Tuning a minibinder against a DUF1642 protein

A lysine stands out on the target, a DUF1642 domain-containing protein from Bacillales. It sits in a loop between acidic residues and asparagines, offering both a positive charge and a long hydrocarbon stem. The rest of the site includes an arginine, a hydrophobic patch of phenylalanine and isoleucine, and a helix bearing a tyrosine.

Target sequence: MSEKVKLPREVAEAIERFRNIGCDNASIIYTFASGEDKNNIDFANYAADNFDTLLQALVNGYEVEQTPEEIIKHLYDNMFSPNQDAYRNGMIDTLNALNIKIKGVND

Starting minibinder, 86 residues: MLEKIIEVLEEILDMLENGDESVYDYDKEWVDDFIDDAEEADVTKKEYFKISDIVYVIYQKGPSINIDKIIENLKALIEALKRRAQ

Predicted complex (target, then binder):
């Protein structure tokens, strides 16, 4: 119930940029509601579609949502099993077949 | 081009420091054109986005902006840009 909401990385980075230059929560919301900042259109679109989540994030804090690549890297690094080499090799083969490169796994 | 960007940022800084409300009179077309010019200037990607964020926040005239912090950031940005221009 007190779990922090998860935000896409781009949204979280925008919040931190605005806080660093002197914006509080009201000015952050005001900036995105106007829709006139061409370099933050993705944040404005997120805010329009996810306004309640954005409000919870600003008031209660947030966590950054992991990308699929981050999830895969975590699984690769934390496989501790007698079959870990086969598991890891299977992940590498799958990524290569999909033409996906992840640093620390198959790159 | 970088020198022109610096001149505009210095004018904005001066208006903010003196409480000159003319800083809020820029229209959207002028702001968009200035930000386009900054994108073409010899600045880093980080510098470009800081220019953009500061200028658009001022343009928006948000009522709860910490002006002292805007001034602090703008001074640091101008100093970094001047070092690049040398």
């Amino acid at each position: 119930m007190s779990e922090k909401v998860k935000l896409p990385r781009e949204v979280a980075e925008a919040i931190e940029r605005f806080r660093n230059i002197g914006c509080d929560n009201a000015s952050i919301i005001y900036t995105f509601a106007s829709g006139e900042d061409k370099n933050n259109i993705d944040f404005a679109n997120y805010a329009a579609d996810n306004f309640d989540t954005l409000l919870q994030a600003l008031v209660n804090g947030y966590e950054v949502e992991q990308t699929p690549e981050e999830i895969i890297k975590h699984l690769y690094d934390n496989m501790f099993s007698p079959n870990q080499d086969a598991y890891r090799n299977g992940m590498i083969d799958t990524l290569n077949a999909l033409n996906i490169k992840i640093k620390g796994v198959n790159d | 081009m970088l020198e022109k960007i610096i001149e505009v940022l210095e004018e904005i800084l001066d208006m903010l420091e003196n409480g000159d409300e003319s800083v809020y009179d820029y229209d959207k077309e002028w702001v968009d054109d200035f930000i386009d010019d900054a994108e073409e200037a010899d600045v880093t990607k980080k510098e470009y986005f800081k220019i953009s964020d500061i200028v658009y926040v001022i343009y928006q005239k948000g009522p709860s902006i910490n002006i002292d912090k805007i001034i602090e950031n703008l001074k640091a940005l101008i100093e970094a840009l001047k070092r690049r221009a040398q």

All structures and binding outcomes here are computational estimates, and none has been measured.

The binder's fourth helix lies at the centre of the starting interface, reaching from target Arg17, Phe18 and Ile21 to the loop around target Lys38. Its third helix also meets that loop, while its fifth helix and the loop before it cover target Ile21 and Gly22. Each candidate is made from the best design so far and compared with it.

The first candidate, Gln60Leu, is predicted to be harmless, ranking about level with the start. Binder Gln60, in the fourth helix, hydrogen-bonds to target Ser34, whereas leucine rests against target Thr31 and Ser34. Binder Ile65 also gains a backbone hydrogen bond to target Ser27. The gains and the loss seem to cancel, and the change is not kept.

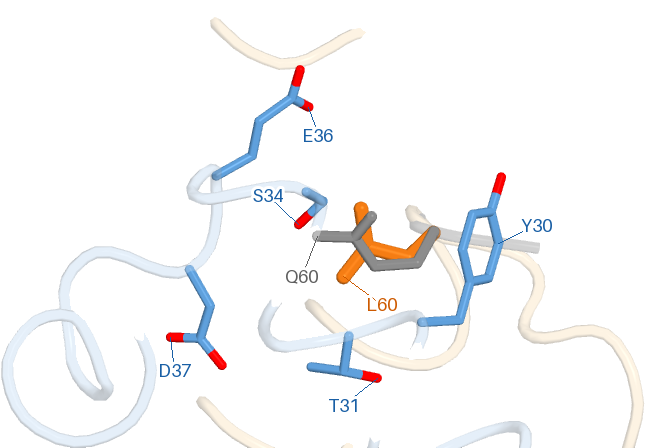
Gln60Leu near target Thr31 and Ser34, with the old side chain gray, the new one orange and target residues blue. Dashes in these pictures mark polar contacts in a single prediction; only those that persist from model to model count as bonds in the text.

Asp32Leu + Tyr56Glu is predicted to weaken binding. In the starting design, binder Asp32 in the third helix makes a backbone hydrogen bond with target Lys38, and binder Tyr56 in the fourth lies against target Asp37 and Lys38. The candidate cannot be placed reliably on the target, so its contacts are unknown. Trading a broad ring for a negative charge beside target Asp37 is a plausible cause, but either change could be responsible. Both are dropped.

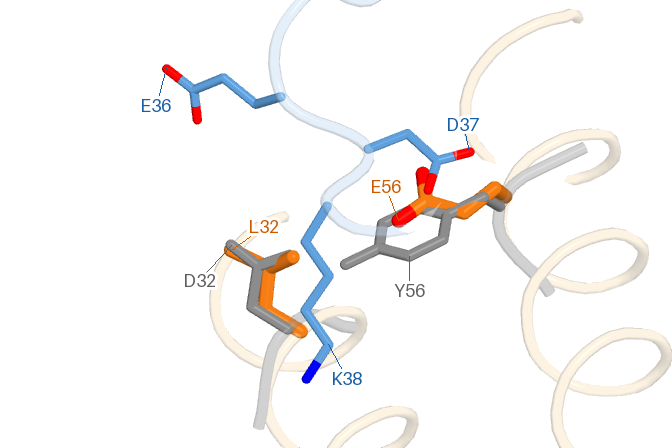
Asp32Leu + Tyr56Glu beside target Glu36, Asp37 and Lys38.

Arg83Glu leaves the ranking essentially unchanged. Neither side chain makes a lasting target contact from this position in the binder's fifth helix, which probably explains why even a charge reversal is tolerated. Arginine stays.

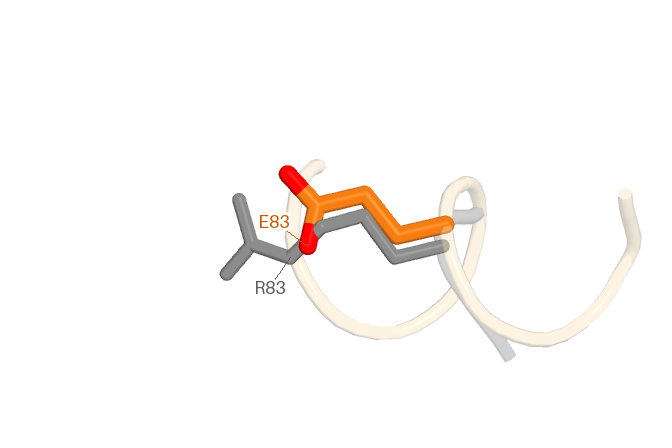
Arg83Glu, with no target residue near enough to be drawn.

Tyr56Lys ranks lower and is discarded. With the ring that covers target Asp37 and Lys38 gone, the prediction finds no dependable binding arrangement. Lysine might complement the aspartate, but it also brings a positive charge close to the target's own lysine. An uncharged ring seems better suited to lying across these opposite charges.

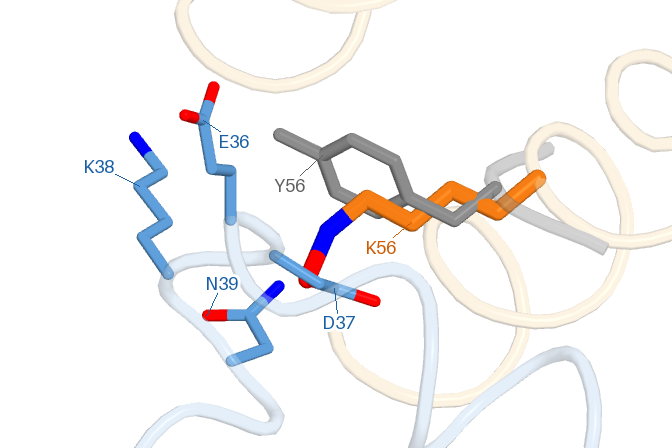
Tyr56Lys and the target loop from Glu36 to Asn39.

Phe49Pro + Asp53Glu comes out far behind in the prediction. Both positions are in the binder's fourth helix. Phe49 leans on target Asn39, while Asp53 forms a salt bridge with target Arg17, touches target Phe18 and hydrogen-bonds to target Asn40. No trustworthy complex emerges for the candidate. Proline can disrupt a helix, and glutamate's extra carbon could misplace the charge, but these effects cannot be separated. Neither change is kept.

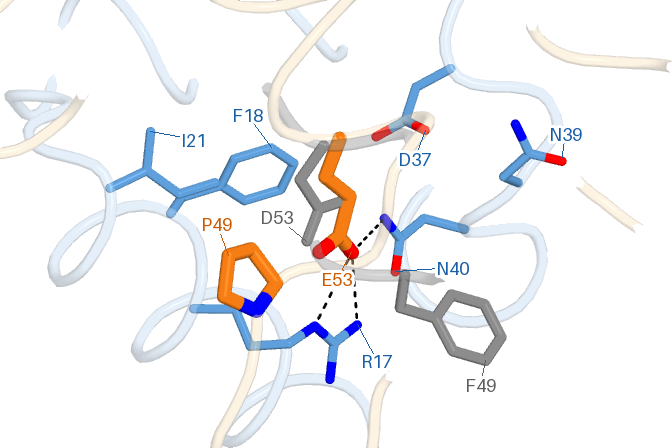
Phe49Pro + Asp53Glu among target Arg17, Phe18, Asn39 and Asn40.

Tyr48Leu + Asn66Asp is predicted to be harmful and is set aside. Binder Tyr48, in the fourth helix, rests on target Asn39 and hydrogen-bonds to it. Binder Asn66, in a loop, sits against target Gly22, bonded backbone to backbone. The candidate's placement is uncertain. Leucine lacks tyrosine's ring and hydroxyl, and aspartate adds a charge, although it could in principle keep the backbone bond. Either might contribute.

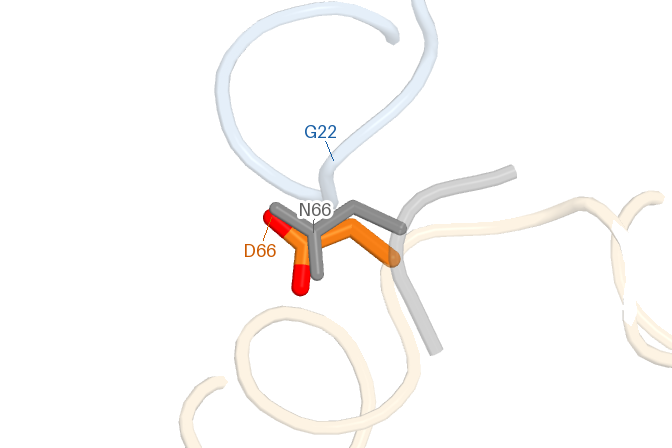
Asn66Asp next to target Gly22.

Asp53Val is predicted to diminish binding greatly. Binder Asp53 lies near the like charge of target Asp37, so removing it might look attractive. Valine, however, can form neither the salt bridge to target Arg17 nor a side-chain hydrogen bond to target Asn40, and the candidate has no convincing fit. Those polar partners apparently outweigh any repulsion. The start remains the best design so far.

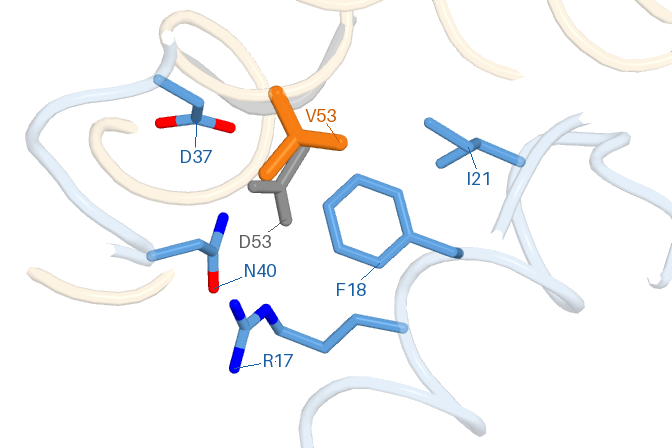
Asp53Val laid onto the earlier design's pose, with target Arg17, Asp37 and Asn40.

Gly62Ala is predicted to strengthen binding. In the loop after the binder's fourth helix, glycine only grazes target Tyr30, whereas alanine packs against it. Binder Phe49 now reaches target Arg17, binder Gln60 gains a backbone hydrogen bond to target Tyr30, and binder Ile65 replaces Val57 against target Cys23. The hydrogen bond from binder Ser64 to target Asp24 is lost. The added methyl group may both fill space and restrain a flexible loop. This candidate becomes the best design so far.

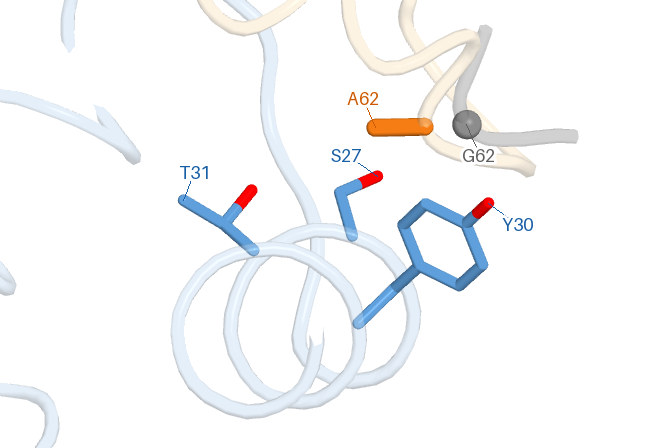
Gly62Ala facing target Ser27, Tyr30 and Thr31.

Phe49Gln + Gln60Leu comes out ahead in the prediction, and both changes are carried forward. Binder Gln49 keeps phenylalanine's contact with target Arg17 but not with target Asn39, against which binder Ser52 now packs. Binder Leu60 gives up the hydrogen bond to target Ser34, retains the backbone bond to target Tyr30, and extends its packing from target Thr31 and Ser34 to Glu36. Binder Tyr59 stops packing against that glutamate, and binder Pro63 meets target Ala26. Gln60Leu alone is neutral in the starting design, but Ala62 is now present, so neither change can take sole credit.

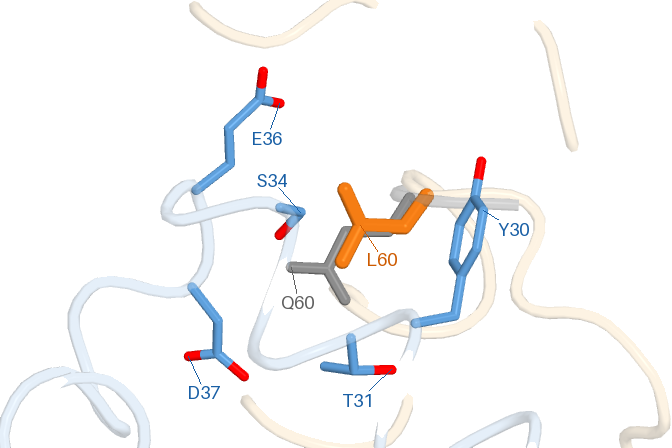
Gln60Leu with target Tyr30, Thr31, Ser34 and Glu36.

Ile5Thr + Asp32Glu is predicted to be helpful. Position 5, in the binder's first helix, has no persistent target contact before or after. Binder Glu32 merely brushes target Lys38, where aspartate makes a backbone hydrogen bond. Elsewhere, binder Gln49 gains a hydrogen bond to the backbone of target Asn39, and binder Lys28 loses its packing against target Glu36. These contacts do not clearly explain the gain or show which change matters. The pair joins the best design so far.

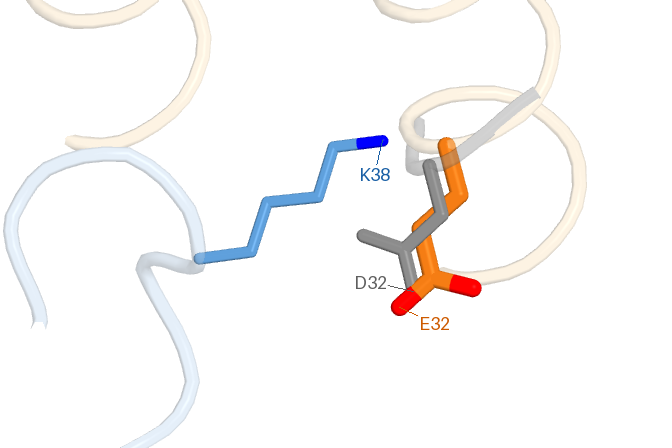
Asp32Glu beside target Lys38.

Ile35Phe + Lys50Arg ranks lower and is not adopted. Binder Ile35, in the third helix, rests against target Lys38, but phenylalanine only skims target Asn39. In the fourth helix, arginine loses the faint contact that binder Lys50 has with target Ile21. Binder Tyr48 also loses its hydrogen bond to target Asn39. The bulkier ring may fit the lysine's stem poorly and disturb its neighbours, though the arginine could share the blame.

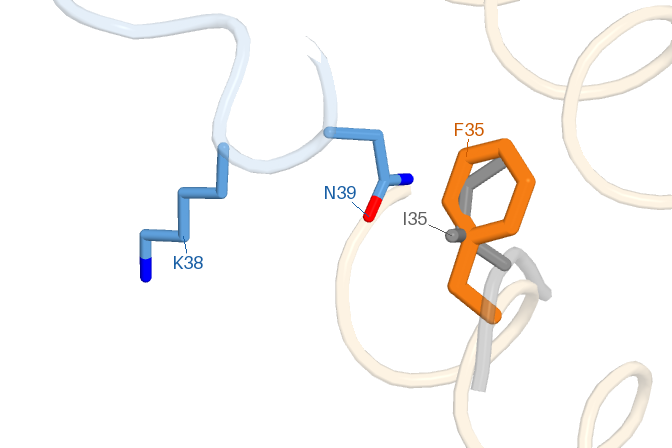
Ile35Phe near target Lys38 and Asn39.

Lys28Pro is predicted to weaken binding. Binder Lys28 hardly reaches target Glu36 by now, and proline makes no stable contact, so the larger differences lie elsewhere. Binder Asp36 loses its salt bridge to target Lys38, and binder Tyr48 lets go of target Asn39. New hydrogen bonds, from binder Glu32 to target Asn39 and from binder Tyr56 to the backbone of target Glu36, do not appear to compensate. Proline probably distorts the third helix, and lysine is retained.

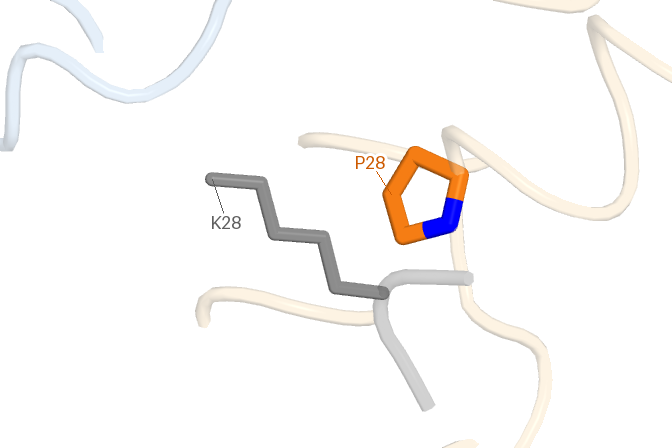
Lys28Pro, with the old binder laid onto the new pose and no target residue close enough to draw.

Lys28Tyr + Tyr59Asn comes out behind in the prediction. Neither new residue holds a target contact, so the hydrogen bond from binder Tyr59, in the fourth helix, to target Glu36 disappears. Binder Tyr56 picks up contacts with target Thr31 and Gly35, but binder Leu60 leaves target Thr31 and Glu36, and binder Ala62 leaves target Ser27, its current partner. Asparagine may be too short to stand in for tyrosine, although its effect is not isolated. Both changes are dropped.

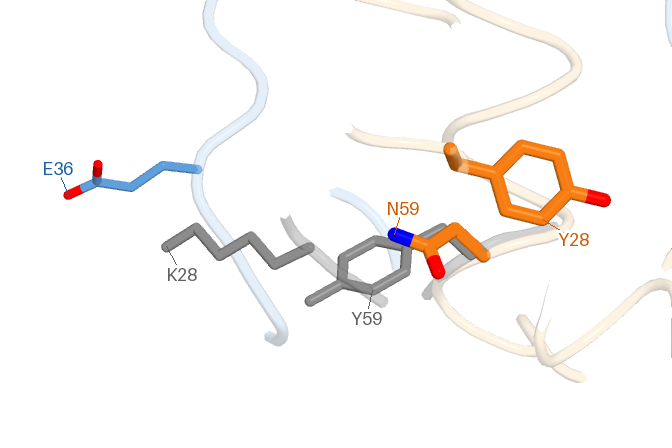
Lys28Tyr + Tyr59Asn with target Glu36.

Lys61Ile ranks far lower and is rejected. Binder Lys61, in the loop, has only a glancing contact with target Tyr30. Isoleucine settles against target Ser27, and binder Val57 regains target Cys23. However, binder Pro63 loses its packing against target Ala26 and Tyr30 and its backbone hydrogen bond to target Ser27. A side chain that branches close to the backbone may reshape the loop, gaining a contact at its neighbour's expense.

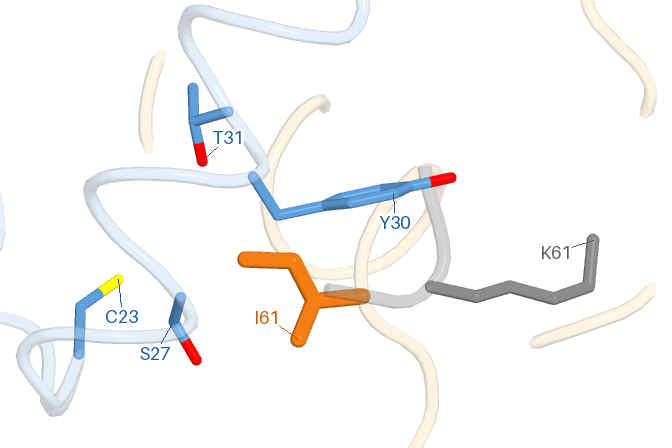
Lys61Ile among target Cys23, Ser27, Tyr30 and Thr31.

Ala62Ser is predicted to be harmless, with no clear gain. Binder Ala62 sits against target Ser27, while serine instead hydrogen-bonds to target Thr31. The two small side chains seem to serve about equally well in this loop, and alanine stays.

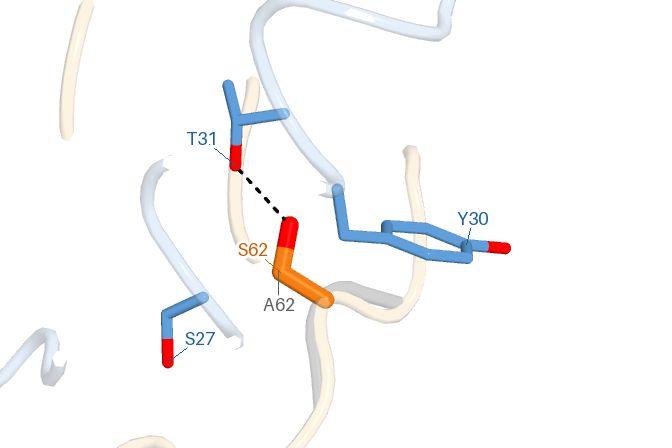
Ala62Ser next to target Ser27, Tyr30 and Thr31.

Tyr56Gln is predicted to diminish binding and is not kept. Glutamine still touches target Asp37 but no longer covers target Lys38. Binder Glu39 gains a salt bridge to that lysine, yet target Glu36 loses its hydrogen bond from binder Tyr59 and its packing with binder Leu60. Since neutral glutamine falls behind as lysine does, charge alone is unlikely to be the explanation. The breadth of the tyrosine ring probably matters.

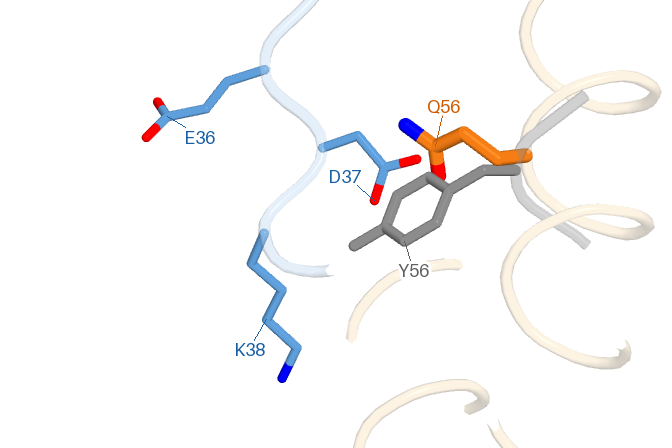
Tyr56Gln facing target Glu36, Asp37 and Lys38.

The best design overall carries Ile5Thr + Asp32Glu + Phe49Gln + Gln60Leu + Gly62Ala. It ranks far higher than the start, and its interface is predicted with confidence.

Final sequence: MLEKTIEVLEEILDMLENGDESVYDYDKEWVEDFIDDAEEADVTKKEYQKISDIVYVIYLKAPSINIDKIIENLKALIEALKRRAQ

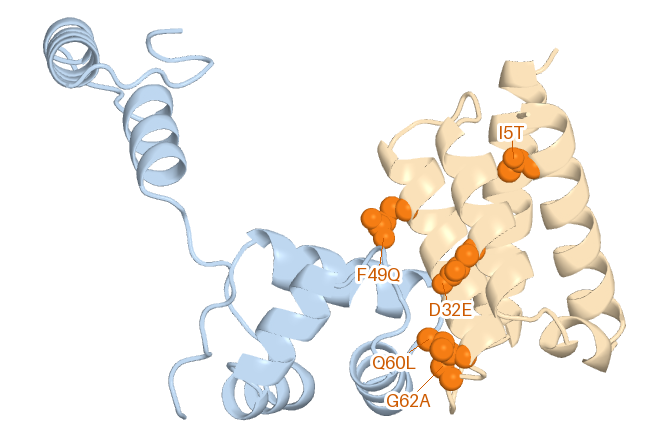
The whole final complex, with the target pale blue, the binder pale orange and side chains that differ from the start as orange spheres.

The predictions favor a binder anchored by its fourth helix, with aspartate at position 53 to engage target Arg17 and Asn40, and tyrosine at 56 to span target Asp37 and Lys38. Binder Ile35 and Asp36 complement that lysine with hydrophobic surface and a negative charge. Hydrogen-bonding residues suit the rest of the target loop: binder Tyr48, Gln49 and Ser52 at target Asn39, and binder Tyr59 at target Glu36. Aliphatic binder residues Ile54, Val57 and Ile70, never varied here, cover the patch at target Phe18 and Ile21. Along the target helix bearing Tyr30, the predictions accept leucine or glutamine at binder position 60 and favor alanine or serine at 62, with Pro63 left seated.

They disfavor a hydrophobic replacement for binder Asp53, flexible polar or charged replacements for Tyr56, proline within the contacting helices, and isoleucine at 61. Even a binder residue that scarcely meets the target can matter, probably because it helps hold its neighbours in place.